# Design review: a nanobody against a Phenylobacterium DUF2147 protein

A lone tryptophan, set in a strand, marks the site considered here on the DUF2147 domain-containing protein from Phenylobacterium. The binder is a nanobody. All structures and binding outcomes below are computed predictions, and none comes from an assay.

Target sequence: MGPLILAAGLALTLQGISAPDYEGIARDSLGAWSFTSGKIEGKGSVKTTSVGTLFDTPTPFNGNPTPVAWATHTVVFDCQAKTATFLSGANYAVGGALINAAQPAPAAPWTDYTSGFRAVAAEVCAMPQP

Starting nanobody: DVQLVESGGGLVQAGGSLGLSCAASGTTISIYRVGWYRQAPGKQREMVATSSIDGSTKYADSAKGRFTISRDNAKNTVYLQMNSLKPEDTAVYYCNYIFLGAEPPFKEYWGQGTQVTVSS

Computed backbone of the complex, before any changes:
């Protein structure tokens, strides 16, 4: 039990959100970070999976008056270049109601993002290919 | 492109006050979650205070009642007013901005840090 990562589903249940496929692996100043560890796709050094952020305090985003409790993004990780491309995403309120879709973003280095995201990137890229 | 410059650190006697500033360039702070963190020698960096886009604030227990975070969007600057300083407040203080704009989120910027030393 020591270093085992708790499933994000348990942490998300405390905020009334059901996301059982997400495995929580890190925390930073925004909250808890997770990814769909059973649903990693890709070839070679390029891997795609969904990343989730459970905010410790539900947080408003620019142009979004309803605070976000849970945010997900489908992310393409280039494990050699250490870049990430955000393809799609969704923002959810406390209780799990969908607020809106998140915008995609072009490739950027992992170092542009918070420590929680960087931990997910490292973990995704350490996992073996199927 | 985005630059953060802290100022206001220095040496102060216990019980005294100090005001820190973090001026941003290359962006506007109105679309960021902003915060102050500190790192004492041999310790991990810890949150001191944060301010969300909507103006709500959060403080570490060690800072409540003594420290105040504020922002001035017109001056593009974040402040930390520190009162009733104690020797255990001695640390390098960093400002932190996390982008919460339209693009996928959580780009993070740190200042270079400013030293605060509280003598007994």
């Amino acid at each position: 039990m020591g270093p085992l990562i708790l499933a994000a589903g348990l942490a998300l249940t405390l905020q009334g959100i059901s996301a059982p496929d997400y495995e929580g692996i890190a925390r930073d100043s925004l909250g808890a970070w997770s990814f769909t560890s059973g649903k990693i796709e890709g070839k070679g050094s390029v891997k795609t999976t969904s990343v989730g952020t459970l905010f410790d305090t539900p947080t408003p985003f620019n142009g979004n008056p309803t605070p976000v409790a849970w945010a997900t993004h489908t992310v393409v990780f280039d494990c050699q270049a250490k870049t990430a491309t955000f393809l799609s995403g969704a923002n959810y309120a406390v209780g799990g109601a969908l607020i809106n879709a998140a915008q995609p973003a072009p490739a950027a280095p992992w170092t542009d993002y918070t420590s929680g995201f960087r931990a997910v990137a490292a973990e995704v890229c350490a996992m073996p290919q199927p | 492109d985005v630059q953060l410059v802290e100022s206001g650190g220095g040496l102060v006697q216990a019980g005294g006050s100090l005001g820190l500033s973090c001026a941003a360039s290359g962006t506007t702070i109105s679309i960021y979650r902003v915060g102050w963190y500190r790192q004492a020698p041999g310790k991990q960096r810890e949150m001191v205070a944060t301010s969300s886009i909507d103006g709500s604030t959060k403080y570490a227990d060690s800072a409540k009642g003594r420290f105040t975070i504020s922002r001035d969007n017109a001056k593009n600057t974040v402040y930390l007013q520190m009162n009733s300083l104690k020797p255990e407040d001695t640390a390098v203080y960093y400002c932190n901005y996390i982008f919460l704009g339209a693009e996928p989120p959580f780009k993070e910027y740190w200042g270079q840090g400013t030293q605060v030393t509280v003598s007994s």

Numbering runs sequentially along each chain and follows no antibody scheme. At the start, most contacts come from the binder's CDR3 loop, with support from CDR1, CDR2 and framework Tyr37. Each candidate is built on and compared with the incumbent, the best design so far.

## 1. p.Asp54Trp

Variant p.Asp54Trp is predicted to be strongly affinity-lowering. In the incumbent, CDR2 Asp54 rests against target Pro60, but with tryptophan the binder cannot be placed reliably. The bulky indole probably lacks room beside this target loop, and Asp54 stays.

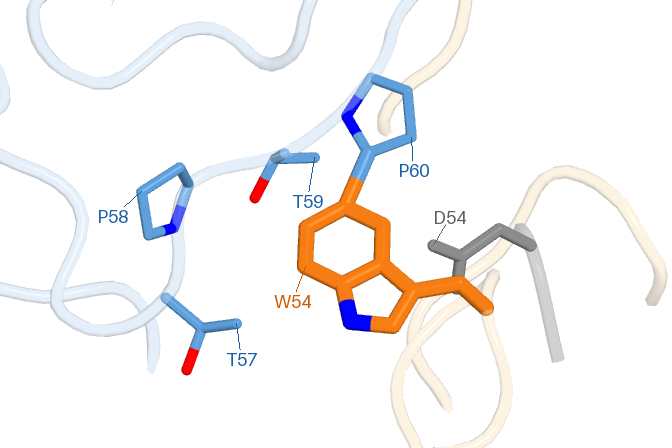
The p.Asp54Trp swap near target Thr57, Pro58, Thr59 and Pro60, with the old side chain gray, the new one orange and target residues blue. Here and below, any dashes link polar atoms that lie close in one sampled model; only those that persist from model to model count as bonds in the text.

## 2. p.Ile98Phe

With p.Ile98Phe in place, predicted binding falls sharply. Ile98, at the base of CDR3, touches target Leu30 and Thr114, whereas the candidate yields no trustworthy complex. A space that suits a compact aliphatic group may be too tight for a rigid ring, and Ile98 is kept.

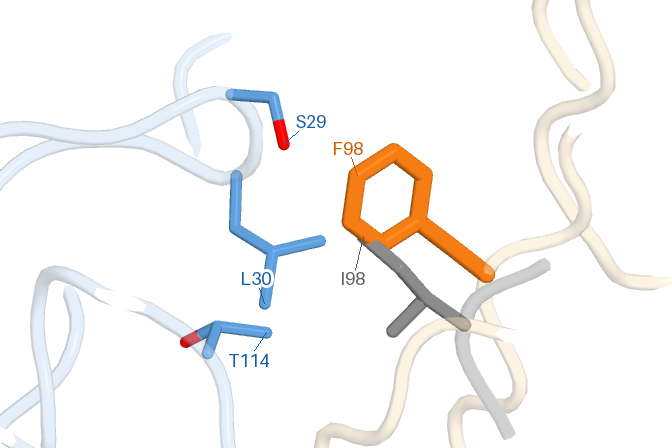
The p.Ile98Phe swap beside target Ser29, Leu30 and Thr114.

## 3. p.Pro104Tyr

The p.Pro104Tyr variant's modelled engagement with the target intensifies greatly. The CDR3 proline lies against target His73, while the tyrosine meets target Ala105. Binder Ile31, Ser52 and Ile53 gain contacts with target Asn62, Pro60 and Phe61 respectively, although binder Phe106 leaves target Phe61.

Releasing proline's backbone constraint and adding a broad ring may let the whole nanobody settle more closely. This candidate becomes the incumbent.

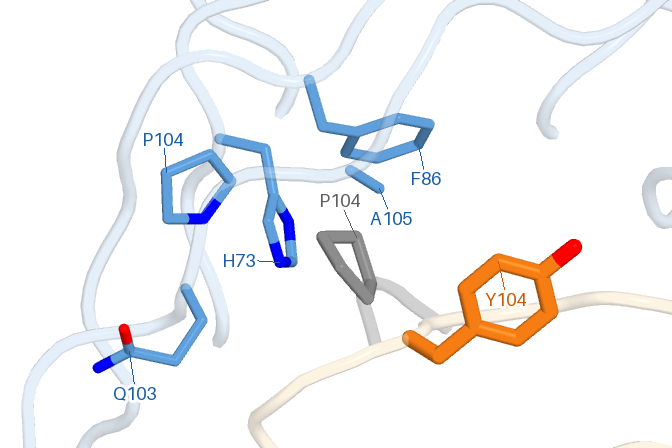
The p.Pro104Tyr swap among target His73, Phe86, Gln103, Pro104 and Ala105.

## 4. p.Lys107Arg

Variant p.Lys107Arg is computed to be roughly affinity-preserving. Either CDR3 side chain lies along target Asp112 and Tyr113 and forms a salt bridge with the aspartate. Binder Glu103 loses touch with target Gln103. The two long, positive residues appear interchangeable in this setting, so the incumbent keeps lysine.

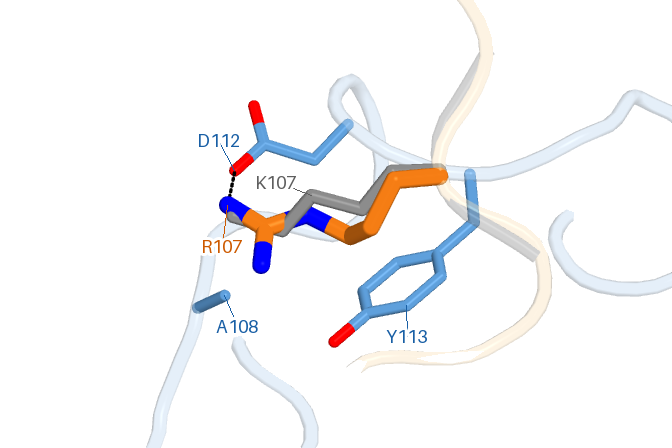
The p.Lys107Arg swap near target Ala108, Asp112 and Tyr113.

## 5. p.Glu103Gln

With p.Glu103Gln in place, predicted binding rises. The new CDR3 glutamine keeps glutamate's contact with target Gln103 and adds a hydrogen bond to the backbone of target Pro104. An amide can donate such a bond and a carboxylate cannot, which plausibly explains the gain.

The swap is carried forward, even though binder Ile31 stops packing against target Asn62 and binder Pro105 parts from target Phe86.

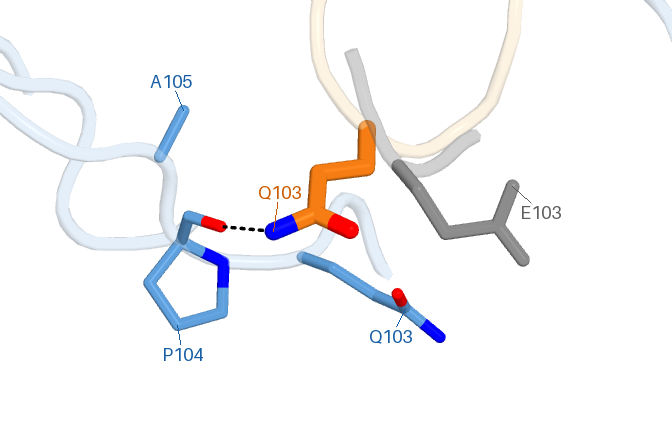
The p.Glu103Gln swap alongside target Gln103, Pro104 and Ala105.

## 6. p.Leu100Val

The p.Leu100Val variant's engagement is expected to fade severely. CDR3 Leu100 reaches target Leu30 and Phe61 while its backbone hydrogen-bonds with target Asn62. With valine, no dependable binding arrangement emerges. The shorter side chain probably cannot span both hydrophobic partners, and leucine stays.

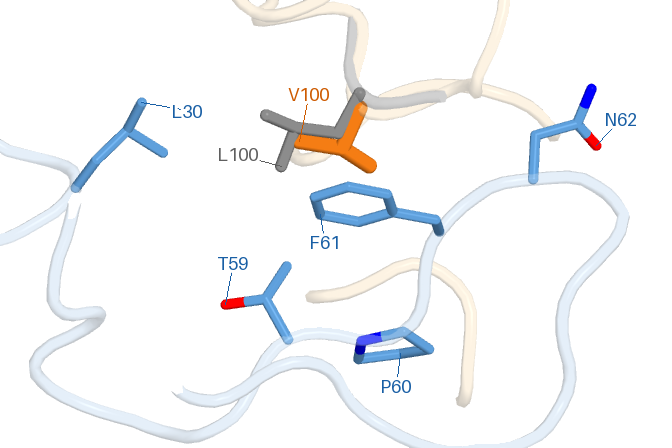
The p.Leu100Val swap near target Leu30, Phe61 and Asn62.

## 7. p.Arg33His + p.Lys107Arg

Variant p.Arg33His + p.Lys107Arg is predicted to be affinity-enhancing. In CDR1, Arg33 touches target Leu30 and bonds to the backbone of target Ser29, whereas His33 leans on target Pro60 and hydrogen-bonds to its backbone. In CDR3, Arg107 still lies along target Asp112 and Tyr113, but trades lysine's salt bridge for a hydrogen bond to the tyrosine. Binder Pro105 regains target Phe86.

Arginine alone makes little difference in candidate 4, which hints at a role for histidine. The background has since changed, however, and histidine is not tested alone, so the gain belongs to the pair. Both swaps enter the incumbent.

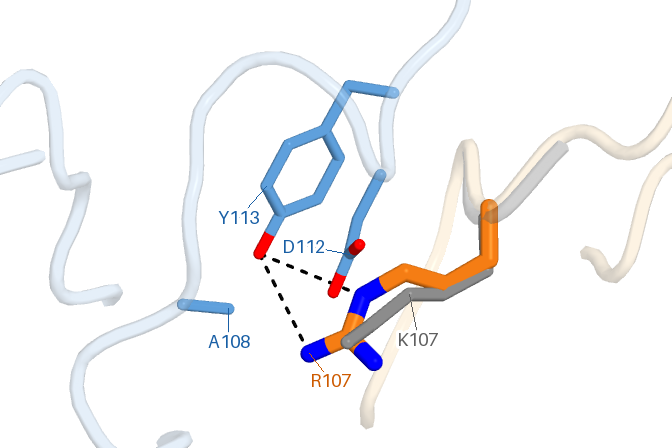
The p.Lys107Arg swap of this pair, with target Ala108, Asp112 and Tyr113.

## 8. p.Phe106Gly + p.Glu108Asp

With p.Phe106Gly + p.Glu108Asp in place, computed binding falls steeply. In the incumbent's CDR3, Phe106 nestles among target Leu30, Trp33, Thr53, Phe55, His73 and Phe86. Binder Glu108 forms a salt bridge with target Arg118, touches target Thr114 and pairs its backbone with target Asp112.

The candidate has no convincing docked position. Glycine presumably empties a largely aromatic pocket, and aspartate may fall short of the arginine, but their effects cannot be separated. Neither is adopted.

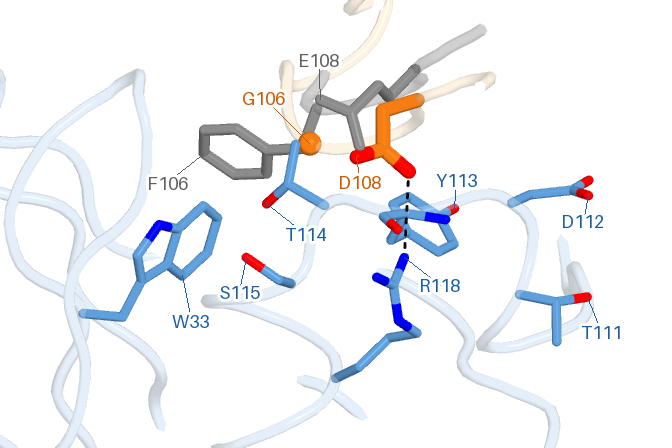
The p.Phe106Gly + p.Glu108Asp swaps near target Trp33, Asp112, Thr114 and Arg118.

## 9. p.Gly101Leu

The p.Gly101Leu variant's predicted engagement fades markedly. CDR3 Gly101 only grazes target Phe61 and Asn62. Leucine does pack against that asparagine, and binder His33 and Ile53 pick up target Leu30 and Thr59 respectively. However, binder Ile31 loses its backbone hydrogen bond to target Asn62, and His33 loses its whole hold on target Pro60.

The added bulk seems to displace CDR1 from more useful contacts. Glycine stays.

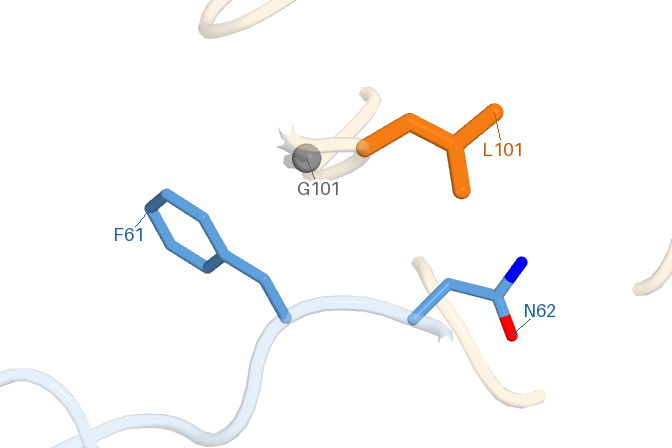
The p.Gly101Leu swap beside target Phe61 and Asn62.

## 10. p.Leu100Val

Variant p.Leu100Val, now made on the incumbent carrying His33 and Arg107, is modelled as strongly affinity-lowering. This time the complex can be interpreted: valine keeps target Phe61 but lacks leucine's contact with target Leu30 and its backbone bonds to target Asn62.

Binder Ile31 and Ala102 also lose hydrogen bonds, and binder Ile53 leaves target Phe61. A shorter side chain that branches next to the backbone apparently unsettles all three binding loops. The incumbent stands.

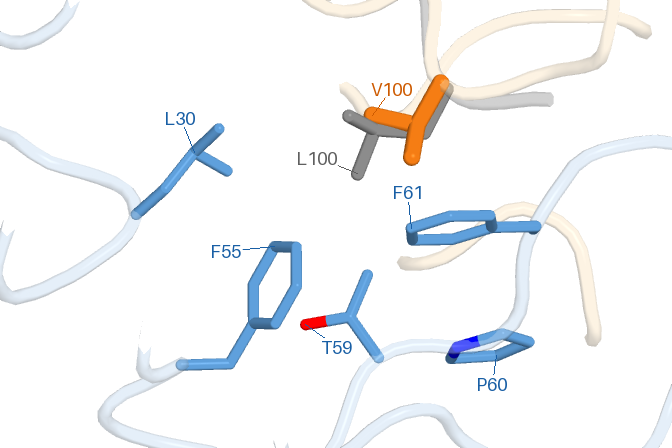
The p.Leu100Val swap among target Leu30, Phe55 and Phe61.

## 11. p.Arg107Gly

With p.Arg107Gly in place, expected binding drops heavily. The swap removes the CDR3 side chain that covers target Asp112 and Tyr113 and hydrogen-bonds to the latter, and the binder's placement becomes uncertain. Since lysine also serves here, the likely cause is the loss of a long, positive side chain, perhaps compounded by a looser backbone. Arg107 remains.

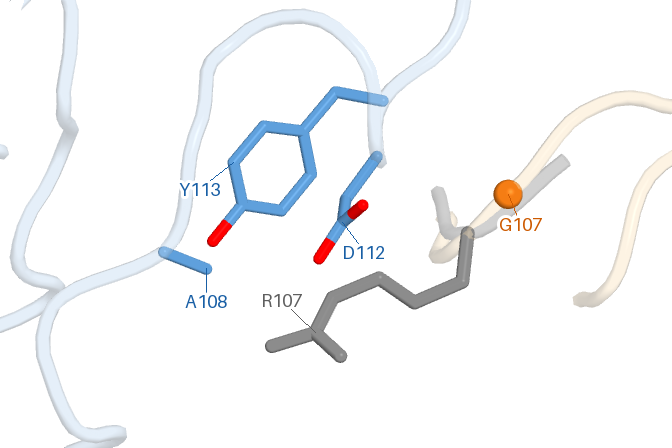
The p.Arg107Gly swap near target Ala108, Asp112 and Tyr113.

## 12. p.Tyr104Gly + p.Pro105Leu

The p.Tyr104Gly + p.Pro105Leu variant's computed engagement weakens greatly. In the incumbent's CDR3, Tyr104 lies over target Ala105 and Pro106, and binder Pro105 meets target Phe86. The candidate gives no reliable complex. Losing a ring surface and a backbone restraint together may leave the loop poorly shaped, though neither swap can be blamed individually. Both are dropped.

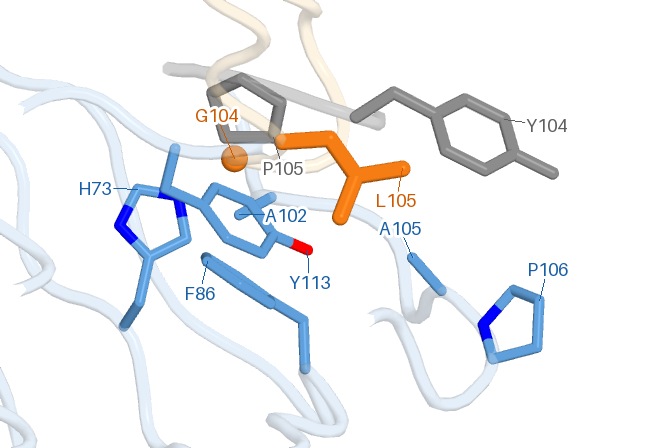
The p.Tyr104Gly + p.Pro105Leu variant laid onto the incumbent's pose, near target His73, Phe86, Ala105 and Pro106.

## 13. p.Tyr104Trp

Variant p.Tyr104Trp is predicted to be severely affinity-lowering. Tyrosine fits against target Ala105 and Pro106, but with tryptophan the nanobody finds no credible seat. Aromatic character alone appears insufficient at this CDR3 position, and the fused rings may be too wide. The incumbent is unchanged.

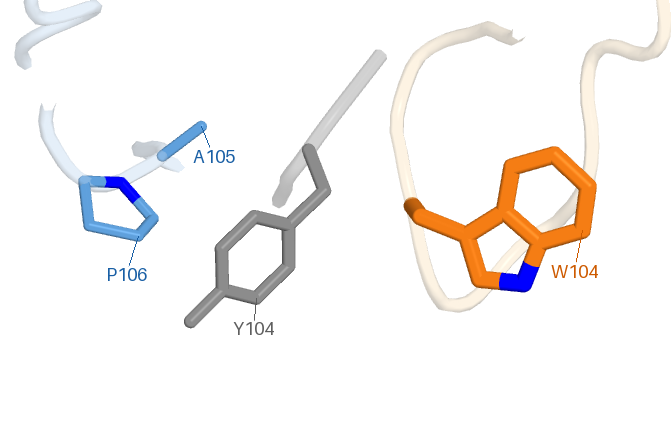
The p.Tyr104Trp swap beside target Ala105 and Pro106.

## 14. p.Leu100Thr

With p.Leu100Thr in place, modelled binding falls sharply. Threonine preserves this CDR3 position's contact with target Phe61 and its backbone pairing with target Asn62, but misses target Leu30. Binder His33 moves from target Pro60 to Leu30, and binder Ile31 loses its bond to target Asn62.

New links from binder Lys58 to target Asp56 (a salt bridge) and binder Ala102 to target Asn62 (a hydrogen bond) do not compensate. As with valine, the result suggests a need for leucine's hydrophobic reach, and Leu100 is retained.

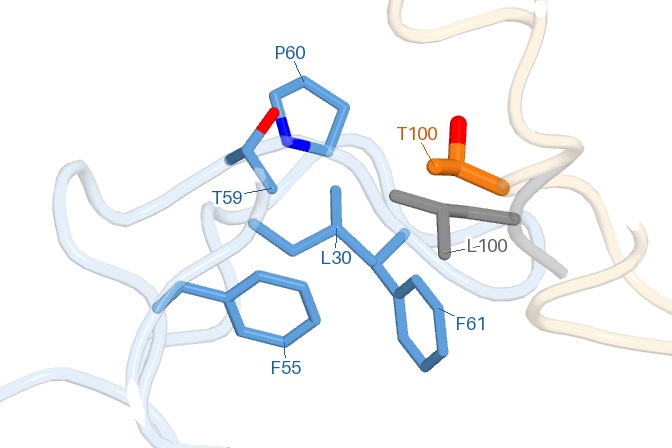
The p.Leu100Thr swap among target Leu30, Phe55 and Phe61.

## 15. p.Tyr104Met

The p.Tyr104Met variant's engagement is predicted to fade, though less than with tryptophan. Methionine touches target Ala105 and Pro106, as tyrosine does. Elsewhere, binder His33 abandons target Pro60 for Leu30, and binder Arg107 loses its hydrogen bond to target Tyr113.

The local contacts do not explain the decline, although a flexible chain may brace CDR3 less well than a flat ring. Tyrosine stays.

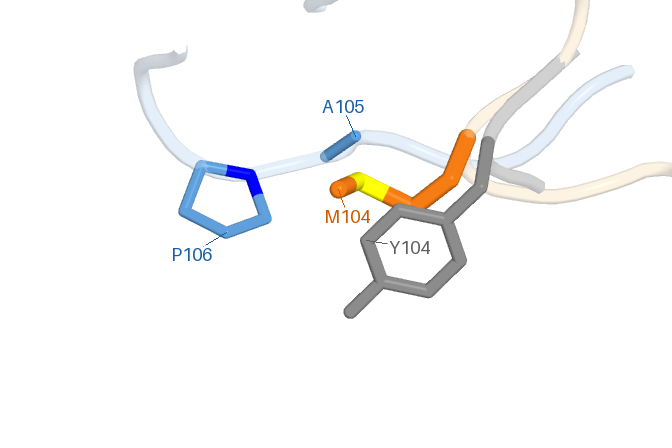
The p.Tyr104Met swap beside target Ala105 and Pro106.

## 16. p.Ser52Gly + p.Ile53Trp

Variant p.Ser52Gly + p.Ile53Trp is computed to be strongly affinity-lowering. In CDR2, Ser52 just brushes target Pro60, while Ile53 fits along target Pro60, Phe61 and Asn62. The candidate's binding geometry is unresolved. Crowding by tryptophan, slack from glycine or both could be responsible, and neither swap is kept.

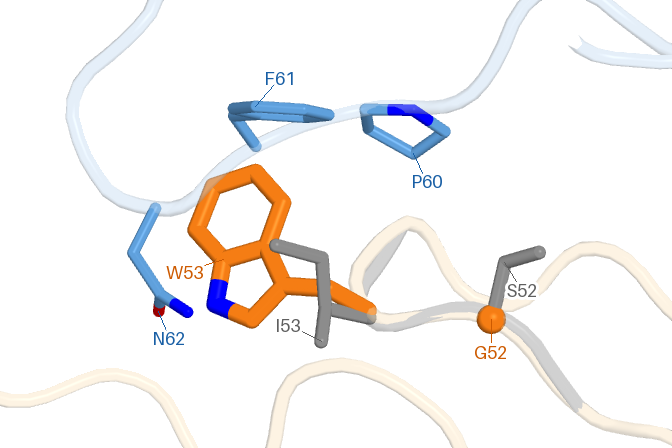
The p.Ser52Gly + p.Ile53Trp variant laid onto the incumbent's pose, near target Pro60, Phe61 and Asn62.

## 17. p.Gly101Pro

With p.Gly101Pro in place, predicted binding falls steeply. CDR3 Gly101 makes only glancing contact with target Phe61 and Asn62, yet proline leaves no well-defined complex. Together with the leucine result, this suggests that the loop needs glycine's small size or backbone freedom. The incumbent holds.

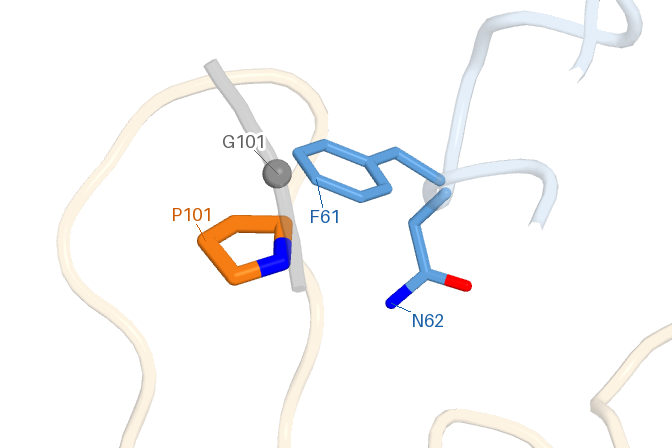
The p.Gly101Pro swap beside target Phe61 and Asn62.

## The resulting design

The best design is candidate 7, which carries p.Arg33His + p.Glu103Gln + p.Pro104Tyr + p.Lys107Arg. Its predicted binding is far better than that of the starting nanobody, and its interface is modelled with confidence.

Final sequence: DVQLVESGGGLVQAGGSLGLSCAASGTTISIYHVGWYRQAPGKQREMVATSSIDGSTKYADSAKGRFTISRDNAKNTVYLQMNSLKPEDTAVYYCNYIFLGAQYPFREYWGQGTQVTVSS

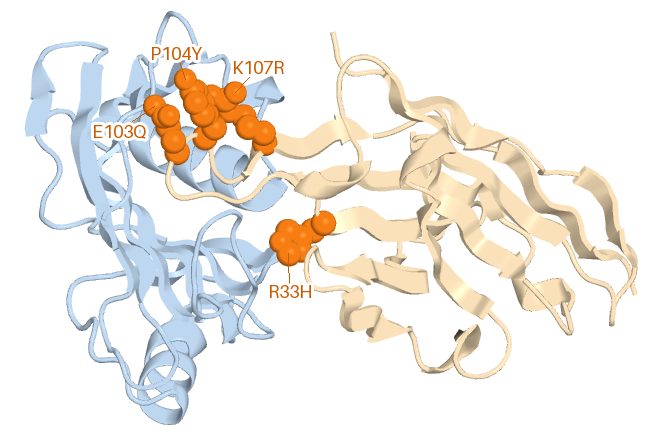
The whole final complex, with the target pale blue, the binder pale orange and the side chains that differ from the start as orange spheres.

## What this target wants

The predictions favor an interface carried by CDR3. Binder Phe106 supplies a ring for the pocket around target Trp33, Leu100 spans target Leu30 and Phe61, and compact Ile98 meets target Leu30 and Thr114. Tyrosine is the best residue tried at binder position 104, and a neutral hydrogen-bond donor beats an acid at 103. Binder position 107 suits a long, positive side chain, while Glu108 pairs with target Arg118. The case for Phe106 and Glu108 rests on their contacts and one joint swap.

The models also favor a close fit around the target loop from Pro60 to Asn62, provided by binder His33, Ile53 and Asp54 and the backbones of Ile31 and Leu100. On the binder, they argue against large rings at 54 and 98, short branched residues at 100, replacing Gly101, tryptophan or methionine at 104, and glycine at 107. New contacts are not predicted to help when they come at the expense of CDR1's hydrogen bonds to that loop.